# Fitting a helical minibinder to an IraD/Gp25-like protein

The site on this IraD/Gp25-like domain-containing protein, from the TACK group, mixes exposed methionines, leucines and tyrosines with histidines and many acidic side chains. A binder has to cover the greasy patches without taking water from their polar neighbours and leaving them unpartnered.

Target sequence: MSLKSDLKLKFDEAGADLQVKDGDLQLAHEEENLAQAIVHRLMTDIGELEELGHPDYGSRLYDLLGQPNTEETRGLARTYVLEALSREPRIKEIVSVTVTPNSLDMNRIDIEIIVVPVGKRRPLTVFYSMLLEVV

Starting minibinder, 87 residues: MKEVRKRLKKMIEEFNKEVDKIAEDYRNGKIDLDQAQGQLWGALLATRQEKLDYIVRNVPKKKQKRELMKTFRILLKRFEDTLEEIS

This is the structural model for those sequences.
């Protein structure tokens, strides 16, 4: 249905729907929308949006649920984040993805993402955190 | 699992109330479309984070992904419907 496809497009490009009346305001909204879209892409299981025409939107992060918070698991998380972000057209450059154990909960990972958006020189920093298991 | 489903249902209800308030604020002119869309995204992401934490803590490991995706689809549908209404 074309309505679902239209909503999917807006969902994937939330910043593209912002008004372009105030240049400074529009730029701030674009970065905020991209940051939220990055988190949403990571929180979407890959394949979940197949019926909406976007079978490769999302991440494999949820394959890690129930795994212990080891260096191997965090390495996989980093790889899955890079994989998901490689398909985000608003990102010009992925500067870094750093996955560390949470200082307060050793079963939680903290993910720091630094990207340069298309059309910008200033990096955008995005944080995401997820609990892997409860021991 | 009945207690888990009850709690997850409550989280969905709380999300729906927040979404309704955002749409109402938009219709009353208290916020513009950009602000409404941003607030809808914020509500969606915050609710998903809360659900993820709850599911990991309270759902058996082999069922966690299915329960997460089930509730994710419900939230997404409401989010999409609301975006359509205000757009």

The binder meets the target mainly through its second and third helices. All structures here are computed, as is the direction of every change in binding, and none has been checked by experiment. Each design applies one or more swaps to the incumbent, the best binder so far.

## Design 1: Val56→Leu

Val56, on the binder's second helix, rests against target Leu131 and Glu133. With leucine, predicted affinity is far lower, and the binder cannot be placed reliably. The spot probably has little room for a longer, differently branched side chain.

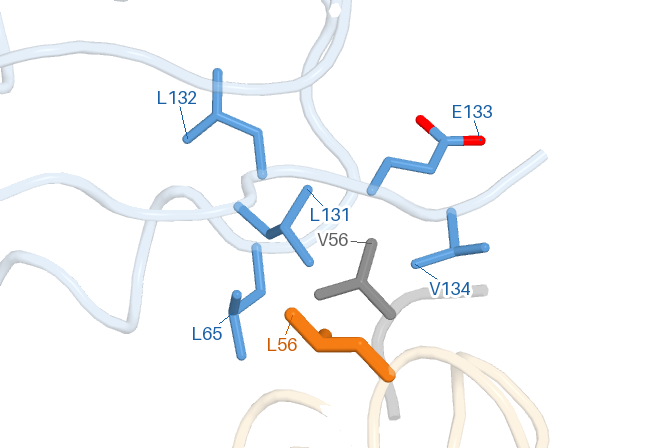
Val56→Leu near target Leu131 and Glu133, with the old side chain gray, the new one orange and target residues blue. Each close-up shows one of several predicted models, with close polar atoms joined by dashes; the description keeps to bonds found in a majority of the models.

## Design 2: Asp32→Thr, Gly38→Phe, Phe72→Asn

Asp32 in a loop and Gly38 on the second helix make no lasting contact, while Phe72 on the third lies against target Glu48. The design is a far better predicted binder and becomes the incumbent.

Phe38 now covers target Glu32 and Gln36, Thr32 stays free, and Asn72 grazes target Met43 and Glu48. The new ring may bury useful surface, and removing the old one may free an acid for polar partners, but the contributions cannot be separated.

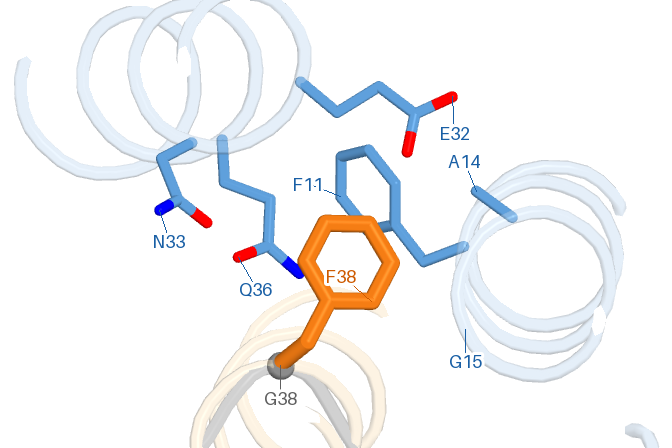
Gly38→Phe near target Glu32 and Gln36, with the old binder laid onto the new pose.

## Design 3: Arg48→Ala, Leu52→His, Asn72→Gly

Arg48 hydrogen-bonds to target Thr44 and pairs with Glu48. Binder Leu52 sits among target Tyr62, Leu65 and Met130, and Asn72 makes only glancing contact. Predicted affinity is much lower.

Ala48 touches only target Met43, and Gly72 touches nothing. His52 bonds to the backbone of target Leu131 but leaves Leu65. Losing a salt bridge and putting a polar ring in a greasy patch could both be costly.

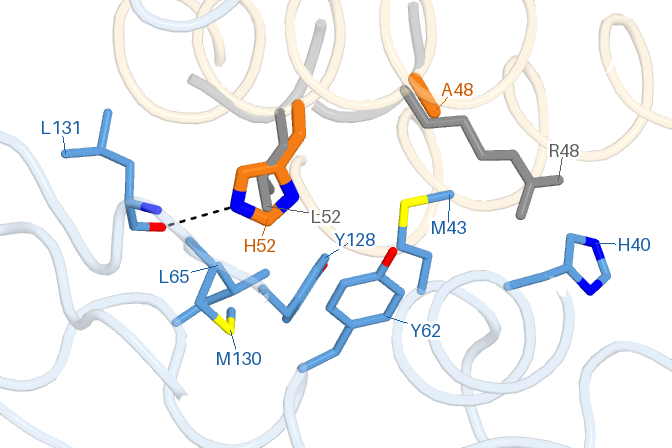
Leu52→His and Arg48→Ala with target Met43, Tyr62, Leu65 and Met130.

## Design 4: Glu14→Gln, Gly42→Leu, Leu68→Phe

Glu14, on the first helix, has no target partner; Gly42 brushes target Gln36, and Leu68 leans on target Tyr62. The result is a poorer predicted binder.

Phe68 keeps the tyrosine contact, and neither other new residue engages. The pose shifts, pulling binder Leu45 off target Gln36 and His40, and binder Leu52 off Tyr62. Added bulk may be unseating the second helix.

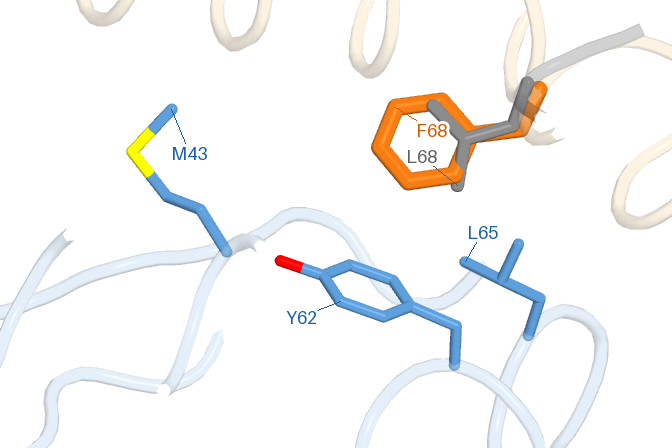
Leu68→Phe beside target Met43, Tyr62 and Leu65.

## Design 5: Gln49→Trp, Asp53→Phe, Glu80→Phe

Gln49 hydrogen-bonds to the backbone of target Ser129, Asp53 pairs with target Arg108, and Glu80 is free. Predicted affinity falls steeply.

In a shifted pose, Trp49 reaches target Leu7 and Phe11, and Phe80 reaches target Leu49 and Tyr57. Phe53 finds nothing, and binder Val56 loses its contacts. The new aromatic packing apparently cannot replace the interactions given up.

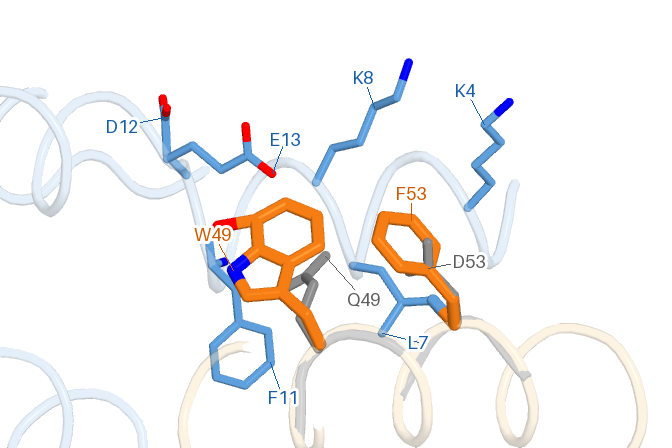
Gln49→Trp and Asp53→Phe with target Leu7 and Phe11, the old binder laid onto the new pose.

## Design 6: Asp34→Leu, Gly42→Thr, Asn72→Lys

Asp34 has no steady partner in the incumbent, while Gly42 skims target Gln36 and Asn72 skims Met43 and Glu48. This is a much poorer predicted binder.

Thr42 meets target His40, Lys72 pairs with target Asp45, and Leu34 grazes target Lys10. However, the binder moves, and its Phe38, Trp41 and Leu45 all lose packing. Both replacements of Gly42 accompany a shift, hinting that it should stay small, though neither is tested alone.

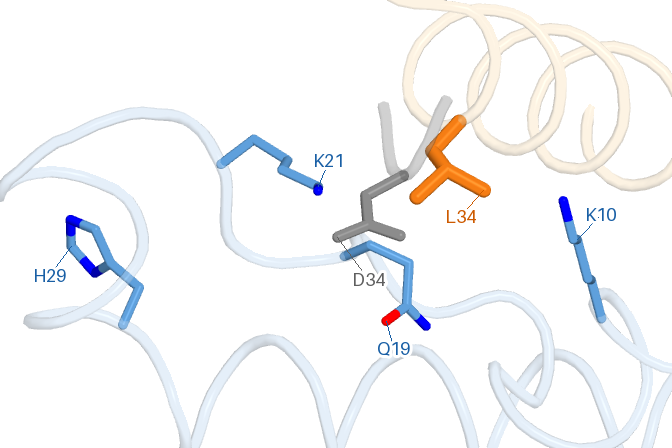
Asp34→Leu near target Lys10, Gln19 and His29.

## Design 7: Phe38→Leu, Gln49→Glu

Phe38 spans target Glu32 and Gln36, and Gln49 holds the backbone of target Ser129. Predicted affinity is far lower.

Leu38 retains only Glu32, while Glu49 trades its hydrogen bond for contact with target Leu7. Leucine covers less than a ring, and a carboxylate cannot donate a hydrogen bond as an amide does; either could matter.

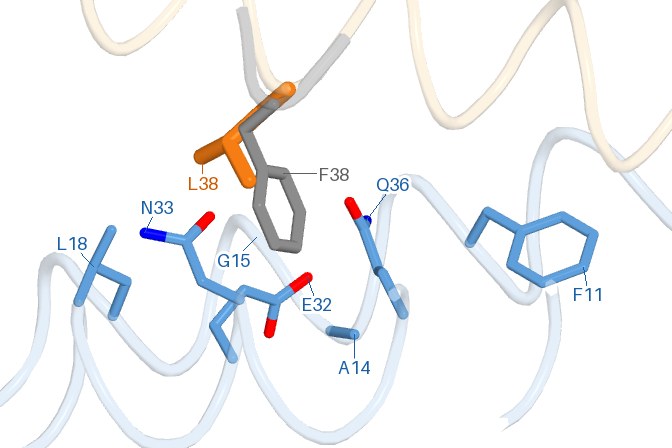
Phe38→Leu with target Glu32, Asn33 and Gln36.

## Design 8: Lys65→Glu, Leu76→Gly

On the third helix, Lys65 forms salt bridges with target Asp45 and Asp63, and Leu76 just reaches target Leu49 and Leu52. The design is a far poorer predicted binder, with no dependable pose. Glutamate would face like charges, and glycine may loosen the helix.

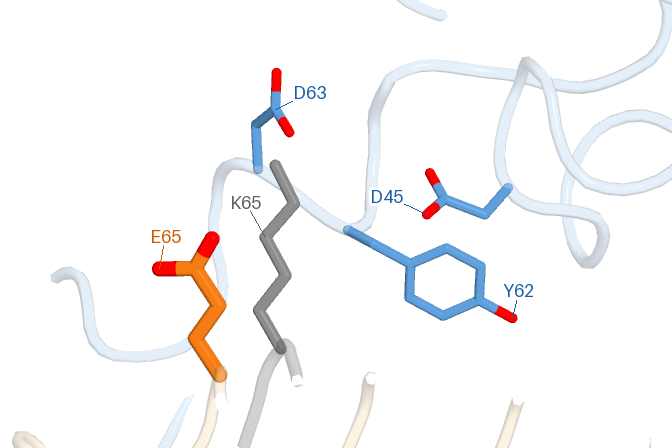
Lys65→Glu near target Asp45, Tyr62 and Asp63.

## Design 9: Asn72→Leu, Glu80→Phe

Asn72 lightly touches target Met43 and Glu48, while Glu80 has no regular partner. Predicted affinity drops sharply, and the model settles on no trustworthy arrangement. Such sparse original contacts do not explain the loss.

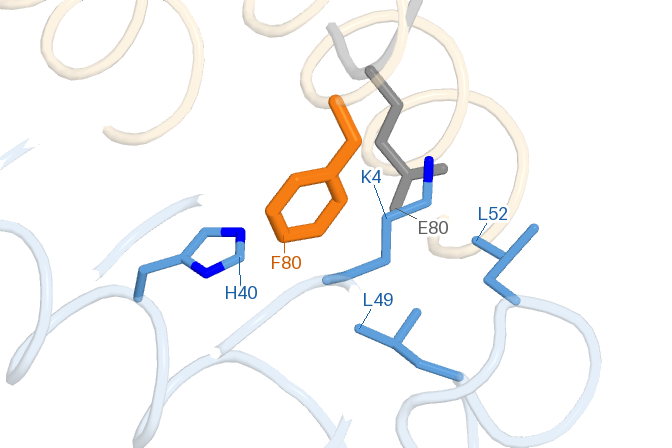
Glu80→Phe with target His40, Leu49 and Leu52.

## Design 10: Glu18→Arg, Arg73→His

Glu18 lies outside the interface, and Arg73 pairs with target Glu51. Predicted affinity is essentially unchanged, so the incumbent stays. Neither new residue engages the target, though binder Glu80 picks up target Leu52. The lost salt bridge seems dispensable.

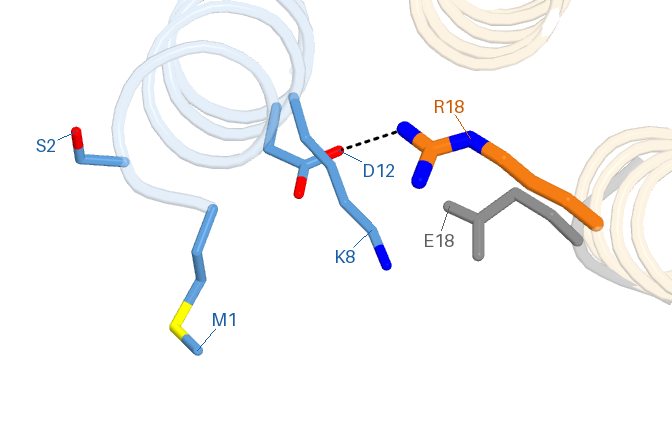
Glu18→Arg with target Lys8 and Asp12.

## Design 11: Phe38→Arg, Asp53→Tyr

Phe38 lies over target Glu32 and Gln36, and Asp53 bridges to target Arg108. The swaps give a much poorer predicted binder.

Arg38 bonds to target His29 and pairs with Glu32, while Tyr53 reaches the target's Ser129 backbone, Met130 and Leu131. These plausible contacts apparently do not repay the loss of the phenyl ring, the Arg108 pairing, or both.

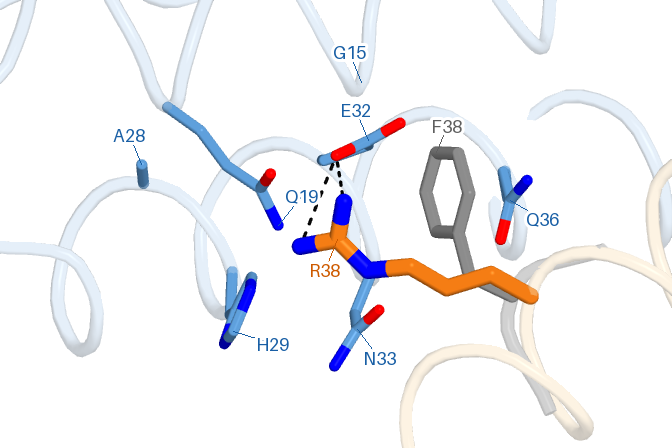
Phe38→Arg beside target His29, Glu32 and Gln36.

## Design 12: Gln35→Glu, Arg48→Ala

Gln35 makes no lasting contact, whereas Arg48 engages target Thr44 and Glu48. Predicted affinity is lower.

The pose shifts, with Ala48 against target Met43 and Glu35 unpartnered. Losing arginine's polar contacts is the likelier cause, although an extra acid may also suit this acidic site poorly.

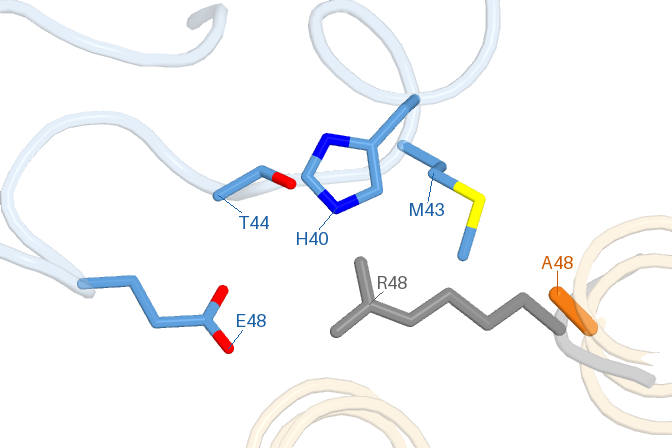
Arg48→Ala with target Met43, Thr44 and Glu48.

## Design 13: Val56→Trp

Val56 still nestles against target Leu131 and Glu133. Tryptophan makes a far poorer predicted binder that cannot be docked with confidence. With leucine and tryptophan each tested alone, a size limit here looks likely.

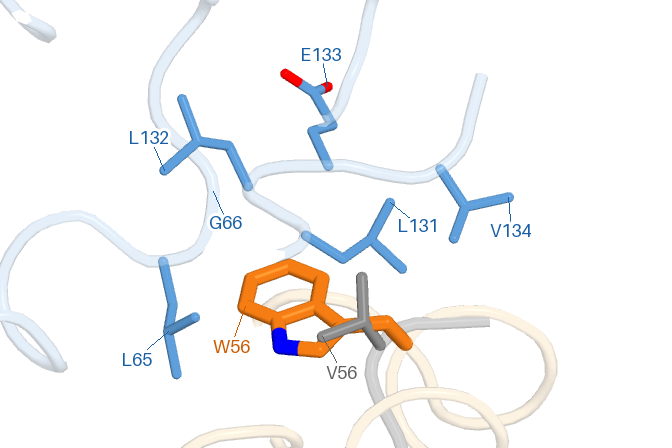
Val56→Trp near target Leu65, Leu131 and Glu133.

## Design 14: Phe38→Tyr

This swap adds a hydroxyl to the ring covering target Glu32 and Gln36. Predicted affinity is about the same, and phenylalanine is kept.

Tyr38 preserves that packing, touches target Asn33, and hydrogen-bonds to Glu32 and, through its own backbone, to Gln36. The ring probably does the work, with the new bonds merely replacing bonds to water.

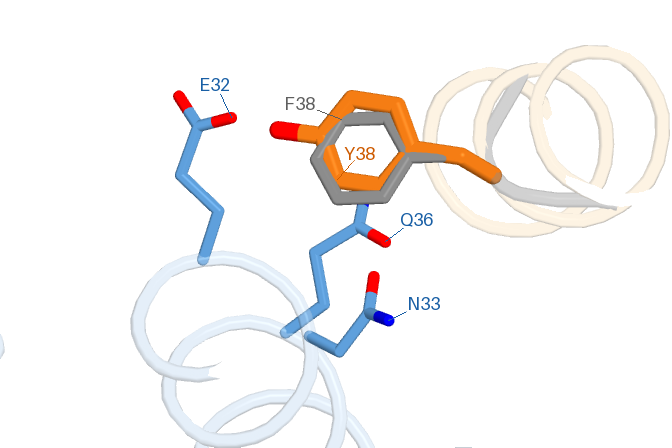
Phe38→Tyr with target Glu32, Asn33 and Gln36, the old binder laid onto the new pose.

## Design 15: Trp41→His, Leu76→Ser

Trp41 rests on target His40, and Leu76 skims target Leu49 and Leu52. Predicted affinity is far higher, and both swaps enter the incumbent.

His41 contacts target Gln36 and hydrogen-bonds to His40, while Ser76 bonds to target Glu48. As the pose shifts, binder Leu44 gains His40, Arg48 bonds to the backbone of target Met43, and Gln49 bonds to target Tyr128. Binder Lys61 loses its bond to the backbone of target Gly66. Smaller polar residues may let the helices seat better, but neither swap can claim sole credit.

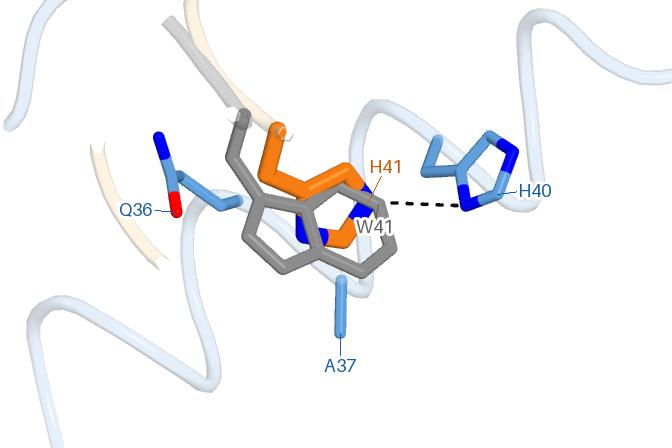
Trp41→His beside target Gln36, Ala37 and His40.

## Design 16: Leu45→Glu, Glu50→Met, Lys65→Glu

Leu45 is surrounded by target Gln36, Val39, His40 and Met43, and Glu50 is free. Lys65 lies along target Tyr62 and pairs with Asp45 and Asp63. This is a far poorer predicted binder, lacking a credible pose. Burying a charge at position 45 and presenting an acid to acids at 65 are both likely penalties.

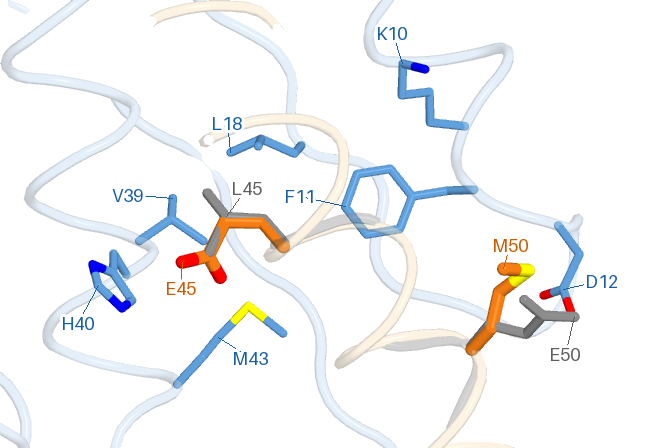
Leu45→Glu and Glu50→Met with target Val39, His40 and Met43, the variant laid onto the earlier design's pose.

## Design 17: Lys61→Ser

Lys61, in a binder loop, touches target Gly66 and forms a salt bridge with Glu133. Serine gives a better predicted binder, which becomes the incumbent.

Ser61 itself has no steady contact, but the pose shifts. Binder Arg66 takes over target Asp45 and Asp63 from Lys65 and meets Tyr62, which binder Leu68 leaves. Arg48 also settles against target Met43. The benefit seems indirect, perhaps because releasing the loop lets the third helix reposition.

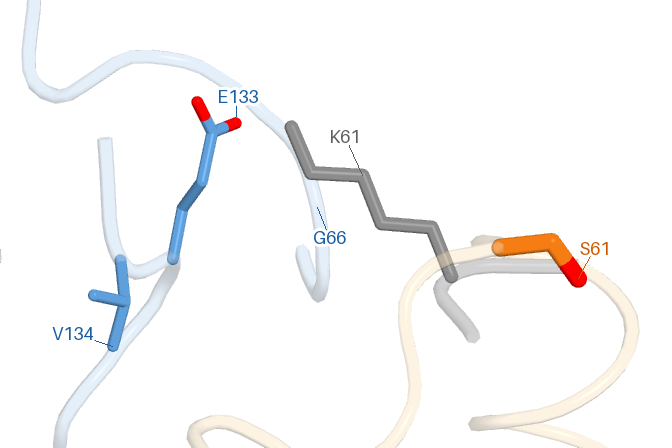
Lys61→Ser near target Gly66, Glu133 and Val134.

## Design 18: Gln39→Lys, Lys77→Ile

Gln39 has no target partner, and Lys77 grazes target Leu52. Predicted affinity holds roughly level, so neither swap is kept. Lys39 pairs with target Asp12, while Ile77 makes no contact. The salt bridge may earn little more than it costs in lost hydration.

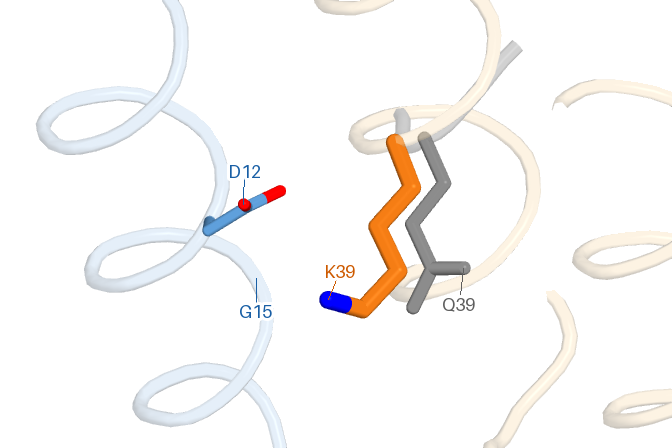
Gln39→Lys with target Asp12 and Gly15.

## The resulting binder

The best design carries Asp32→Thr, Gly38→Phe, Trp41→His, Lys61→Ser, Phe72→Asn and Leu76→Ser. It is a far better predicted binder than the start, with a confidently modelled interface.

Its sequence: MKEVRKRLKKMIEEFNKEVDKIAEDYRNGKITLDQAQFQLHGALLATRQEKLDYIVRNVPSKKQKRELMKTNRILSKRFEDTLEEIS

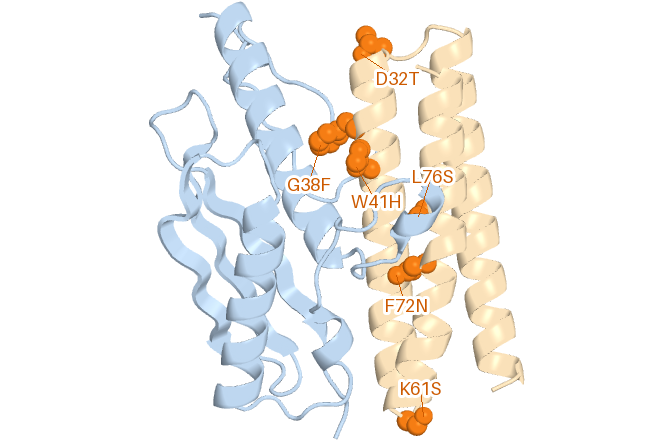
The whole final complex, with the target pale blue, the binder pale orange and side chains that differ from the start as orange spheres.

The predictions favor an interface carried by the binder's second helix. Its packing calls for an aromatic ring at 38 over target Glu32 and Gln36, leucine at 45 against Val39, His40 and Met43, leucine at 52 against Tyr62, Leu65 and Met130, and a compact valine at 56 beside Leu131.

Between these, the favored side chains are polar and specifically partnered: His41 with target His40, Arg48 with target Glu48, Gln49 with target Tyr128 and the Ser129 backbone, and Asp53 with target Arg108. On the third helix, the models favor a positive charge facing target Asp45 and Asp63 and a serine at 76 near Glu48; in the preceding loop, they prefer serine to lysine at 61. Only binder positions 38, 56 and 61 are probed by single swaps, so the other preferences are less certain.

The predictions argue against enlarging binder position 56 and, more tentatively, 42, against acids at 45, 49 or 65, and against trading the polar partners at 48, 49 and 53 for nonpolar packing. An added hydrogen bond or salt bridge does not by itself promise higher predicted affinity, so each swap is best judged by how the whole interface settles around it.